Client: The target is Immunity protein 42 from Chromobacterium: MEVINMVFGDPNNFAILIDCLPGWSTDGGYKNGIFHFLMGRVIFPPNSSVATLSGDLYCLLNGALANPACDEDLFSMVASDAFVFMLRSMLPELAGANELIADDFVPTDLYEASTYNLEESGCYVFAIENNGLVRILGADVRMVEKNDFKWEDGVVEVFVEKEDLRCIISGVEGYLSSLN

The starting minibinder is: MDKDIKTLKQIIKIAEIFLESDATSSSRVRSLKNLADHFLETADSDSEEFEELKEKLDELIEEMEEKQKEKQ

In silico complex, binder last:
Amino acid sequence: MEVINMVFGDPNNFAILIDCLPGWSTDGGYKNGIFHFLMGRVIFPPNSSVATLSGDLYCLLNGALANPACDEDLFSMVASDAFVFMLRSMLPELAGANELIADDFVPTDLYEASTYNLEESGCYVFAIENNGLVRILGADVRMVEKNDFKWEDGVVEVFVEKEDLRCIISGVEGYLSSLN
Amino acid sequence: MDKDIKTLKQIIKIAEIFLESDATSSSRVRSLKNLADHFLETADSDSEEFEELKEKLDELIEEMEEKQKEKQ
């Protein structure tokens, strides 16, 4: 019985695409392959570079997708404003907030939902919840270097039940465990 | 660029990676076909470029199926 095990979740809303490629898994004995978020019919990152899959799983288990902060204000904020706020709280220079970086600024990863593979390609994802529904926001922040860039055009938004996210992450974990 | 075209191009790149890596197991071929079918059911594009990309993906999937049979 072969089971579809590359895509976990709903590819038209939120899903994780993961596939271990044996030919890529030679350095250090780690399992390597492709890793993407499928969000609102957009694939992050937009290209498939070599991912160290255990690193991406670590990020899933310890990040805001698994453990979203409850924040009613960020949950109802305009999507682009919420994304920029959360990006600025972690990496203000990427959000163009040089004037807002004080000497006593302390970055936070409270909202960070992206993984190593996404961030290596310049894609950042944040998550927050309200009453068991998780708001997930993502963008390719390298697009900020383009003329005419507007956050409203670059930010993707999806909403997923917290329990569905737990099932998705558990499925990815089970997939990687099965490879041993 | 059309969002549907961007996504279809990425699905094509995944197929190309599987071929290049000789990763053409039946589960991979089925997963890729299901992803593509799911995406195409809801796509809005009917441009000439989009139709050409659909045909390209069909050709890649056939090539994956041929490589799968060669390994049998």

Consultant: All structures and binding changes here are computed predictions, not measurements.

Client: Binder Lys13 has no steady target contact. Does K13E make a better or a worse binder?

Consultant: A better one, as predicted, so this mutant becomes the current lead. Glu13 hydrogen-bonds to the backbone of target Ser48, probably anchoring the first helix to that loop.

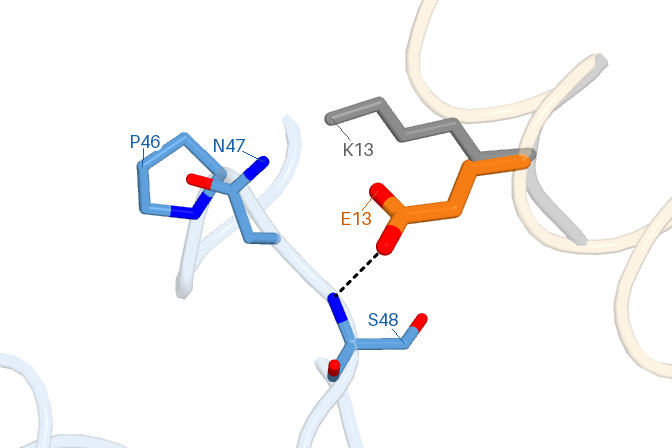
K13E beside target Pro46, Asn47 and Ser48, with the old side chain gray, the new orange and the target's residues blue. Each close-up shows one of several predicted models, with close polar atoms joined by dashes; the discussion ignores those that don't recur across predictions.

Client: In the binder's second helix, Thr42 hydrogen-bonds to target Arg41. Would I regret ordering T42L?

Consultant: Probably; predicted binding gets far worse. Leucine rests against target Asn12 but lacks threonine's hydroxyl, and binder Ser31 loses its bond to target Met6. The extra bulk may shift the helix.

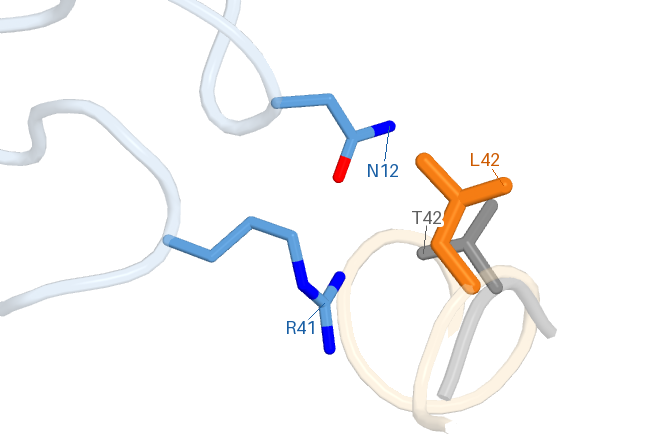
T42L with target Asn12 and Arg41.

Client: Binder Ser21 grazes target Leu21 and Trp24. Does S21E give better affinity?

Consultant: Yes, better predicted affinity, and the edit stays. Glu21 lies against target Trp24 and hydrogen-bonds to it, presumably thanks to its longer reach.

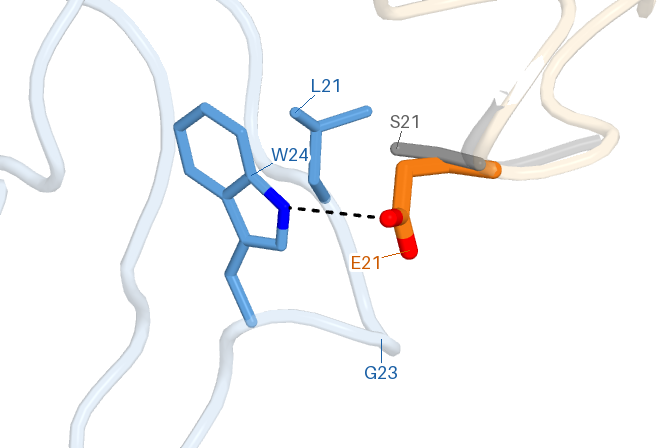
S21E with target Leu21 and Trp24.

Client: Binder Thr7 contacts target Arg41 and Ile43; Gln10 contacts target Ile43, Asn47 and Ser48; Phe18 contacts target Met6, Asp19, Leu21 and Ile34; and Leu53 has no steady partner. Does T7L/Q10S/F18H/L53A compromise binding?

Consultant: No, it's a predicted improvement and becomes the current lead. Leu7 leans on target Arg41 and Ile43, Ser10 keeps Ile43 and hydrogen-bonds to target Pro46's backbone, and His18 hydrogen-bonds to target Asp19. No single edit can take the credit.

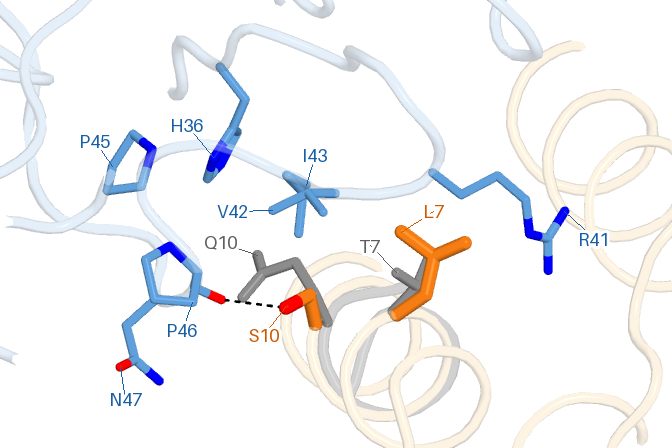
Q10S and T7L with target Arg41, Ile43 and Pro46.

Client: Binder Leu32 sits against target Met6. What is the net effect of L32K?

Consultant: A net loss in computed binding. Lysine only brushes Met6, and its charge probably suits that nonpolar neighbor poorly.

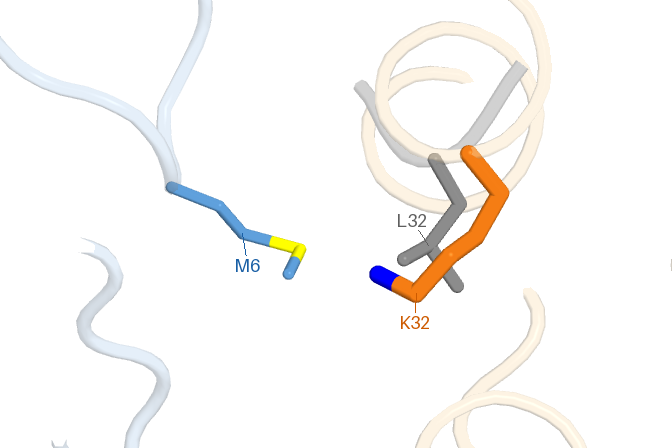
L32K with target Met6.

Client: Binder Ile14 touches target Leu17 and Ile34, Ser27 touches target Ile4, and Phe39 touches target Pro11. Phe39's backbone and Thr42 bond to target Arg41. Is complex formation favored by I14T/S27N/F39D/T42W?

Consultant: Disfavored, in the prediction. Asn27 bonds to target Ile4's backbone, Asp39 adds a salt bridge to target Arg41, and Trp42 meets target Asn12 and Arg41. Thr14, however, hardly reaches its partners. That lost hydrophobic contact may contribute, as may bulk at 42.

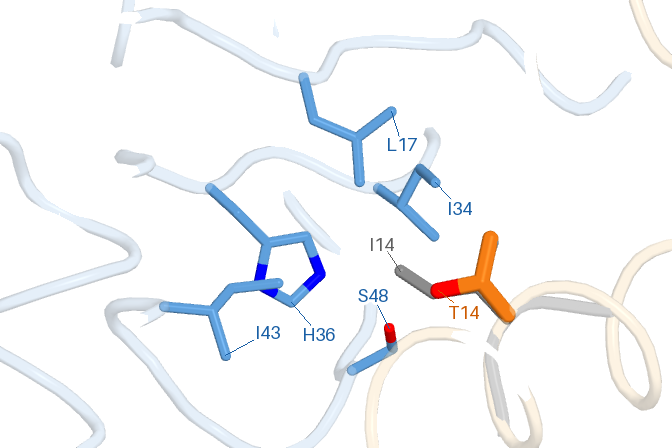
I14T with target Leu17 and Ile34.

Client: Binder Ser31 hydrogen-bonds to target Asn5 and Met6. Is the S31N mutant better or worse?

Consultant: Neither; predicted binding stays comparable, so serine remains. Asn31 bonds to the backbone of target Ile4 and Met6, apparently an even trade.

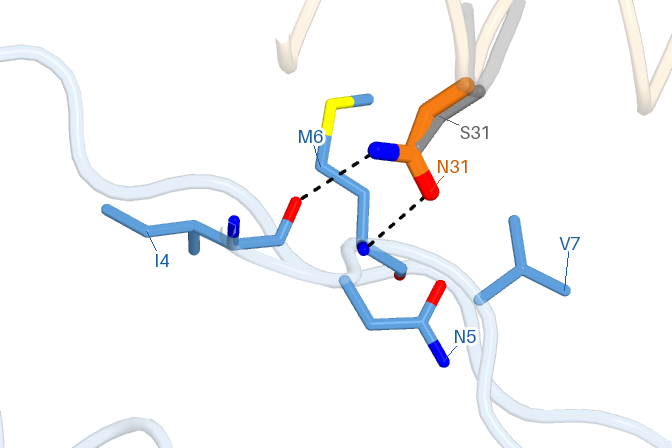
S31N with target Ile4, Asn5 and Met6.

Client: Besides those Ser31 bonds, binder Glu13 bonds to target Asn47 and Ser48, Ser27 touches target Ile4, and Ala43 skims target Arg41. Would I regret E13P/S27A/S31G/A43K?

Consultant: Probably; expected binding is far worse. Pro13 and Gly31 lose steady contact, while Ala27 and Lys43 scarcely reach the target. Lost hydrogen bonds are a plausible cause, and proline and glycine can also destabilize helices.

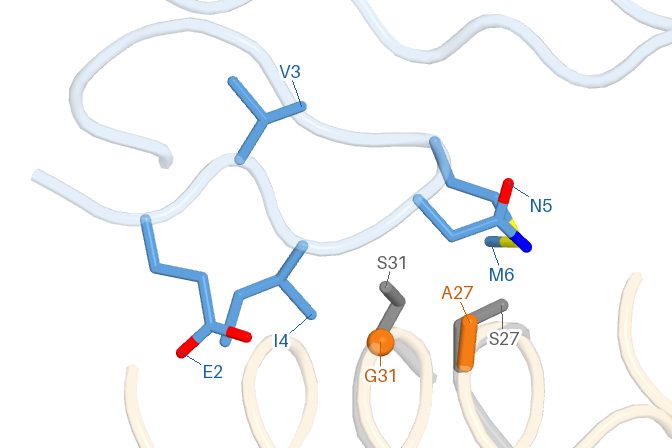
S27A and S31G with target Ile4, Asn5 and Met6.

Client: Back at binder Leu32, against target Met6, does L32F improve affinity?

Consultant: No, modelled affinity is about equal. Phenylalanine keeps the Met6 contact that lysine weakens, suggesting that nonpolar character matters more than shape.

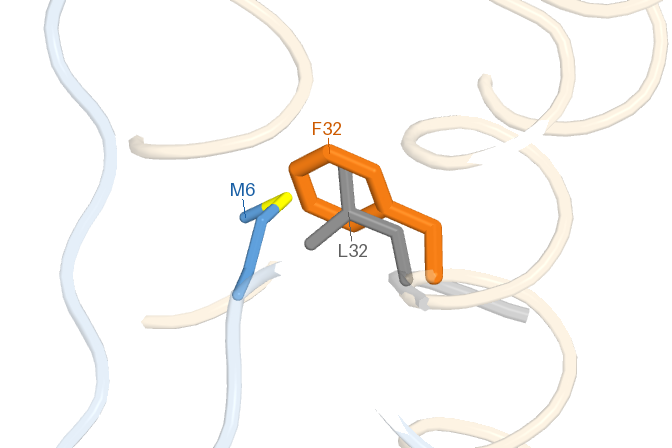
L32F with target Met6.

Client: Does T42G, removing the binder hydroxyl that bonds to target Arg41, compromise binding?

Consultant: No, it's predicted to match the current lead. Gly42 hardly meets Arg41, so the bond looks dispensable, and leucine's penalty more likely reflects its size.

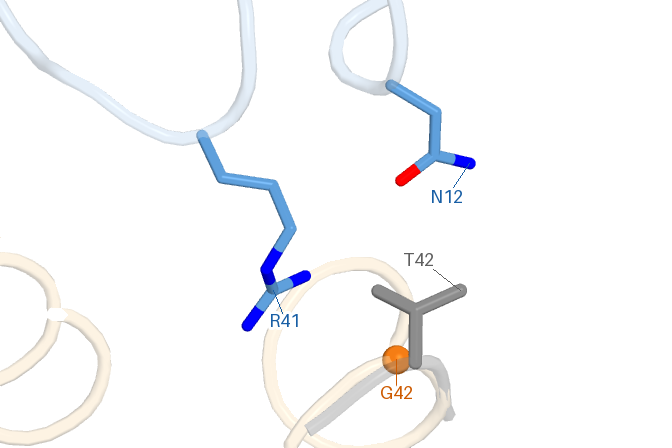
T42G with target Asn12 and Arg41.

Client: Binder Arg28 forms a salt bridge with target Asp19 and contacts Met6 and Cys20. Binder Leu35 touches target Val7, Pro11 and Leu38, while Ser31 and Phe39 hold the contacts described earlier. What is the net effect of R28M/S31N/L35Q/F39I?

Consultant: A large predicted loss. Met28 still touches target Met6 and Asp19 but without the salt bridge, Asn31 meets target Val7, Gln35 makes only faint contact, and Ile39 has no steady partner. S31N alone is neutral, so the other edits, or the combination, are likely responsible.

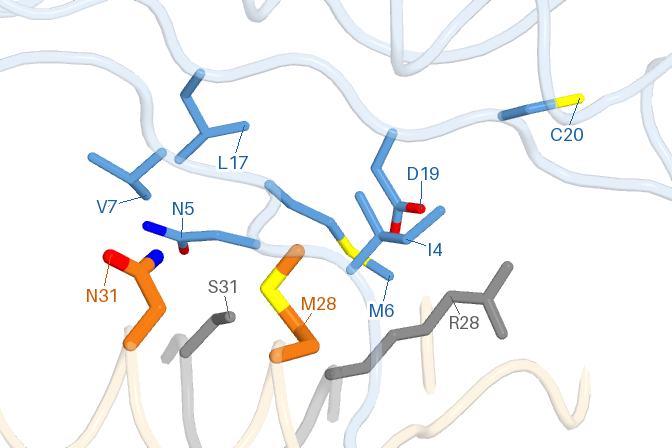
R28M and S31N with target Met6, Val7 and Asp19.

Client: Lys71, in the binder's third helix, has no steady target contact. Does K71Q favor or disfavor complex formation?

Consultant: Neither, by prediction. Gln71 also lies away from the target, which probably explains it.

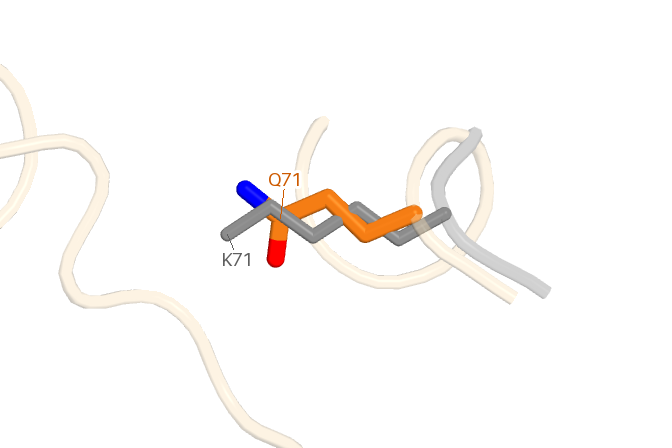
K71Q, with no target residue near enough to draw.

Client: Binder Leu7 rests on target Arg41 and Ile43. Does L7F make a better or a worse binder?

Consultant: Neither; computed binding stays comparable. Phe7 additionally reaches target Leu38 and Val42, and the contacts don't explain why that brings no gain.

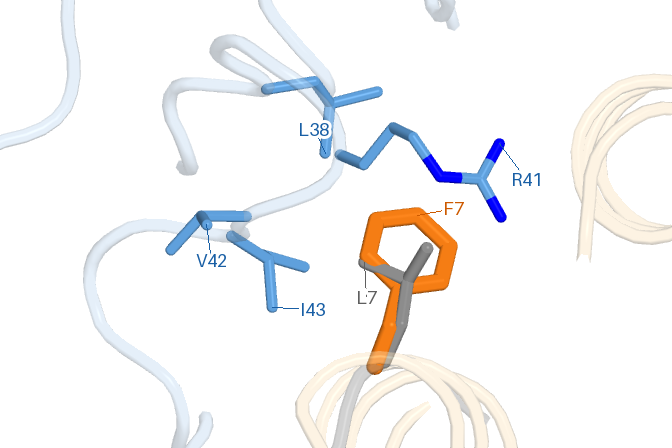
L7F with target Leu38, Arg41, Val42 and Ile43.

Client: Binder Ile17 lies against target Trp24. Would I regret I17L?

Consultant: Not really; predicted binding is unchanged. Leucine keeps Trp24 and adds target Leu21, so either isomer seems to serve.

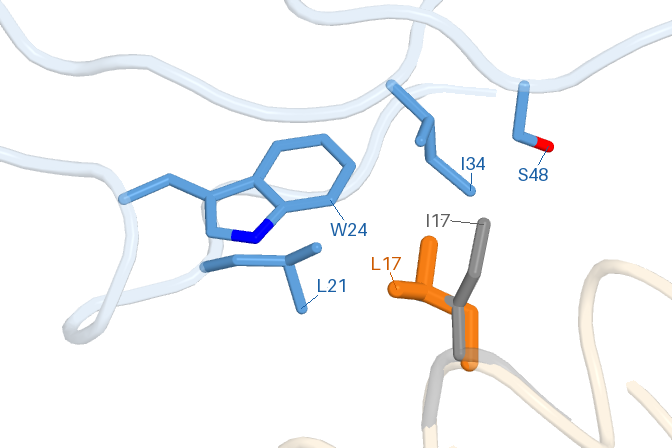
I17L with target Leu21 and Trp24.

Client: Binder Leu7 and Ile17 have those same partners, Ser27 touches target Ile4, and Leu32 touches target Met6. Does L7W/I17L/S27V/L32I give better affinity?

Consultant: No, about equal predicted affinity. All four keep their partners, with Trp7 adding target Val42, Leu17 adding target Leu21, and Val27 adding target Val3 and Asn5. Contacts lost by binder Ile14, Leu35 and His38 may offset this.

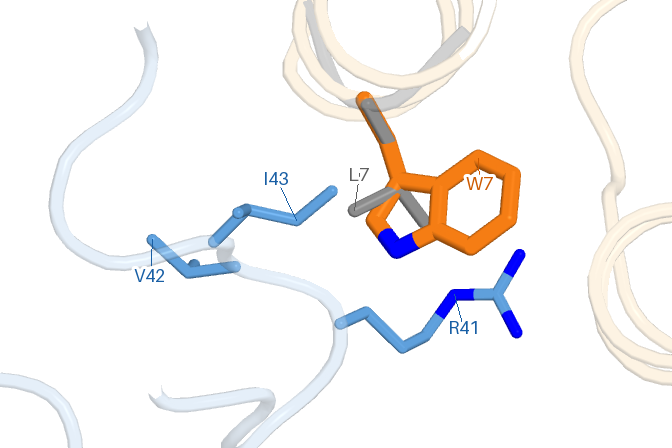
L7W with target Arg41, Val42 and Ile43.

Client: Binder Arg30 only grazes target Ile4. Does R30G compromise binding?

Consultant: No, it's expected to match the current lead. Gly30 has no steady contact, but there was apparently little to lose.

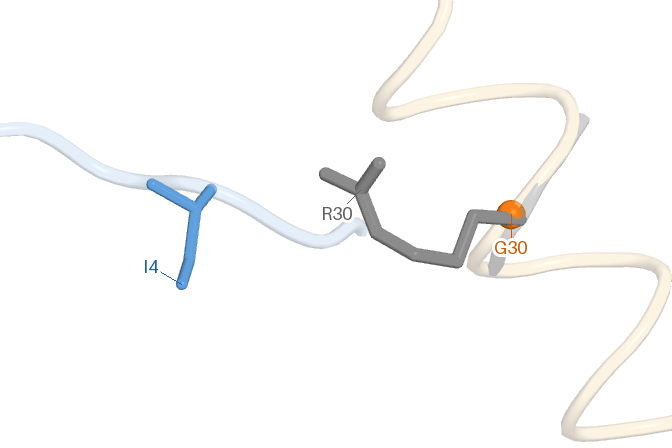
R30G with target Ile4.

Client: Binder His18 hydrogen-bonds to target Asp19. What is the net effect of H18L?

Consultant: None is predicted. Leu18 gives up that bond and settles against target Met6, a nonpolar contact that may compensate.

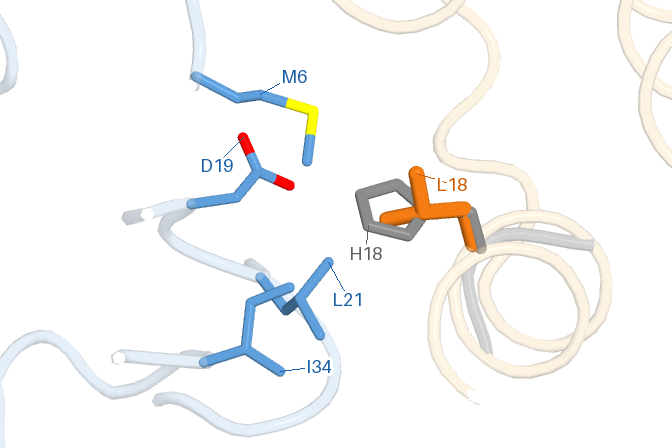
H18L with target Met6 and Asp19.

Client: Which design is best overall?

Consultant: The current lead, T7L/Q10S/K13E/F18H/S21E/L53A, which is predicted to bind far better than the start: MDKDIKLLKSIIEIAEIHLEEDATSSSRVRSLKNLADHFLETADSDSEEFEEAKEKLDELIEEMEEKQKEKQ

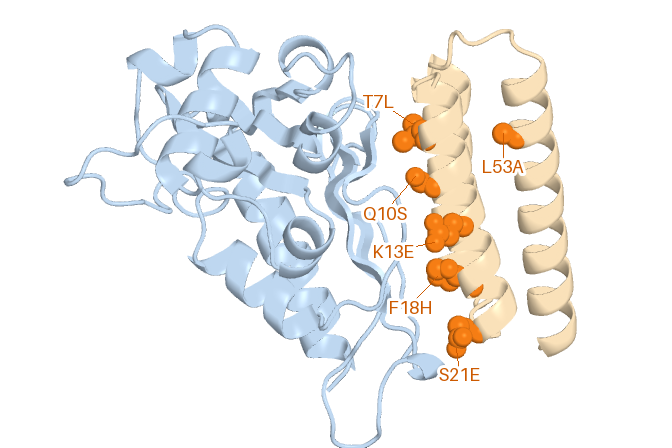
The final complex, with the target pale blue, the binder pale orange and side chains that differ from the start as orange spheres.

Client: What does this target want from a binder?

Consultant: The predictions most clearly favor glutamates at binder positions 13 and 21, hydrogen-bonding to the target's Asn47–Ser48 loop and Trp24 respectively. They also favor a nonpolar residue at 32 against target Met6. Combined edits suggest, less directly, keeping binder Ile14 and Leu35 for hydrophobic contact, Arg28 for target Asp19, Phe39 beside target Pro11, and a hydrogen-bonding side chain at 31.

Binder position 7 accepts leucine or larger aromatics, 17 accepts isoleucine or leucine, and 18 accepts histidine or leucine. The predictions argue against lysine at 32, bulk at 42 and, more tentatively, proline or glycine in place of the hydrogen-bonding residues at 13 and 31.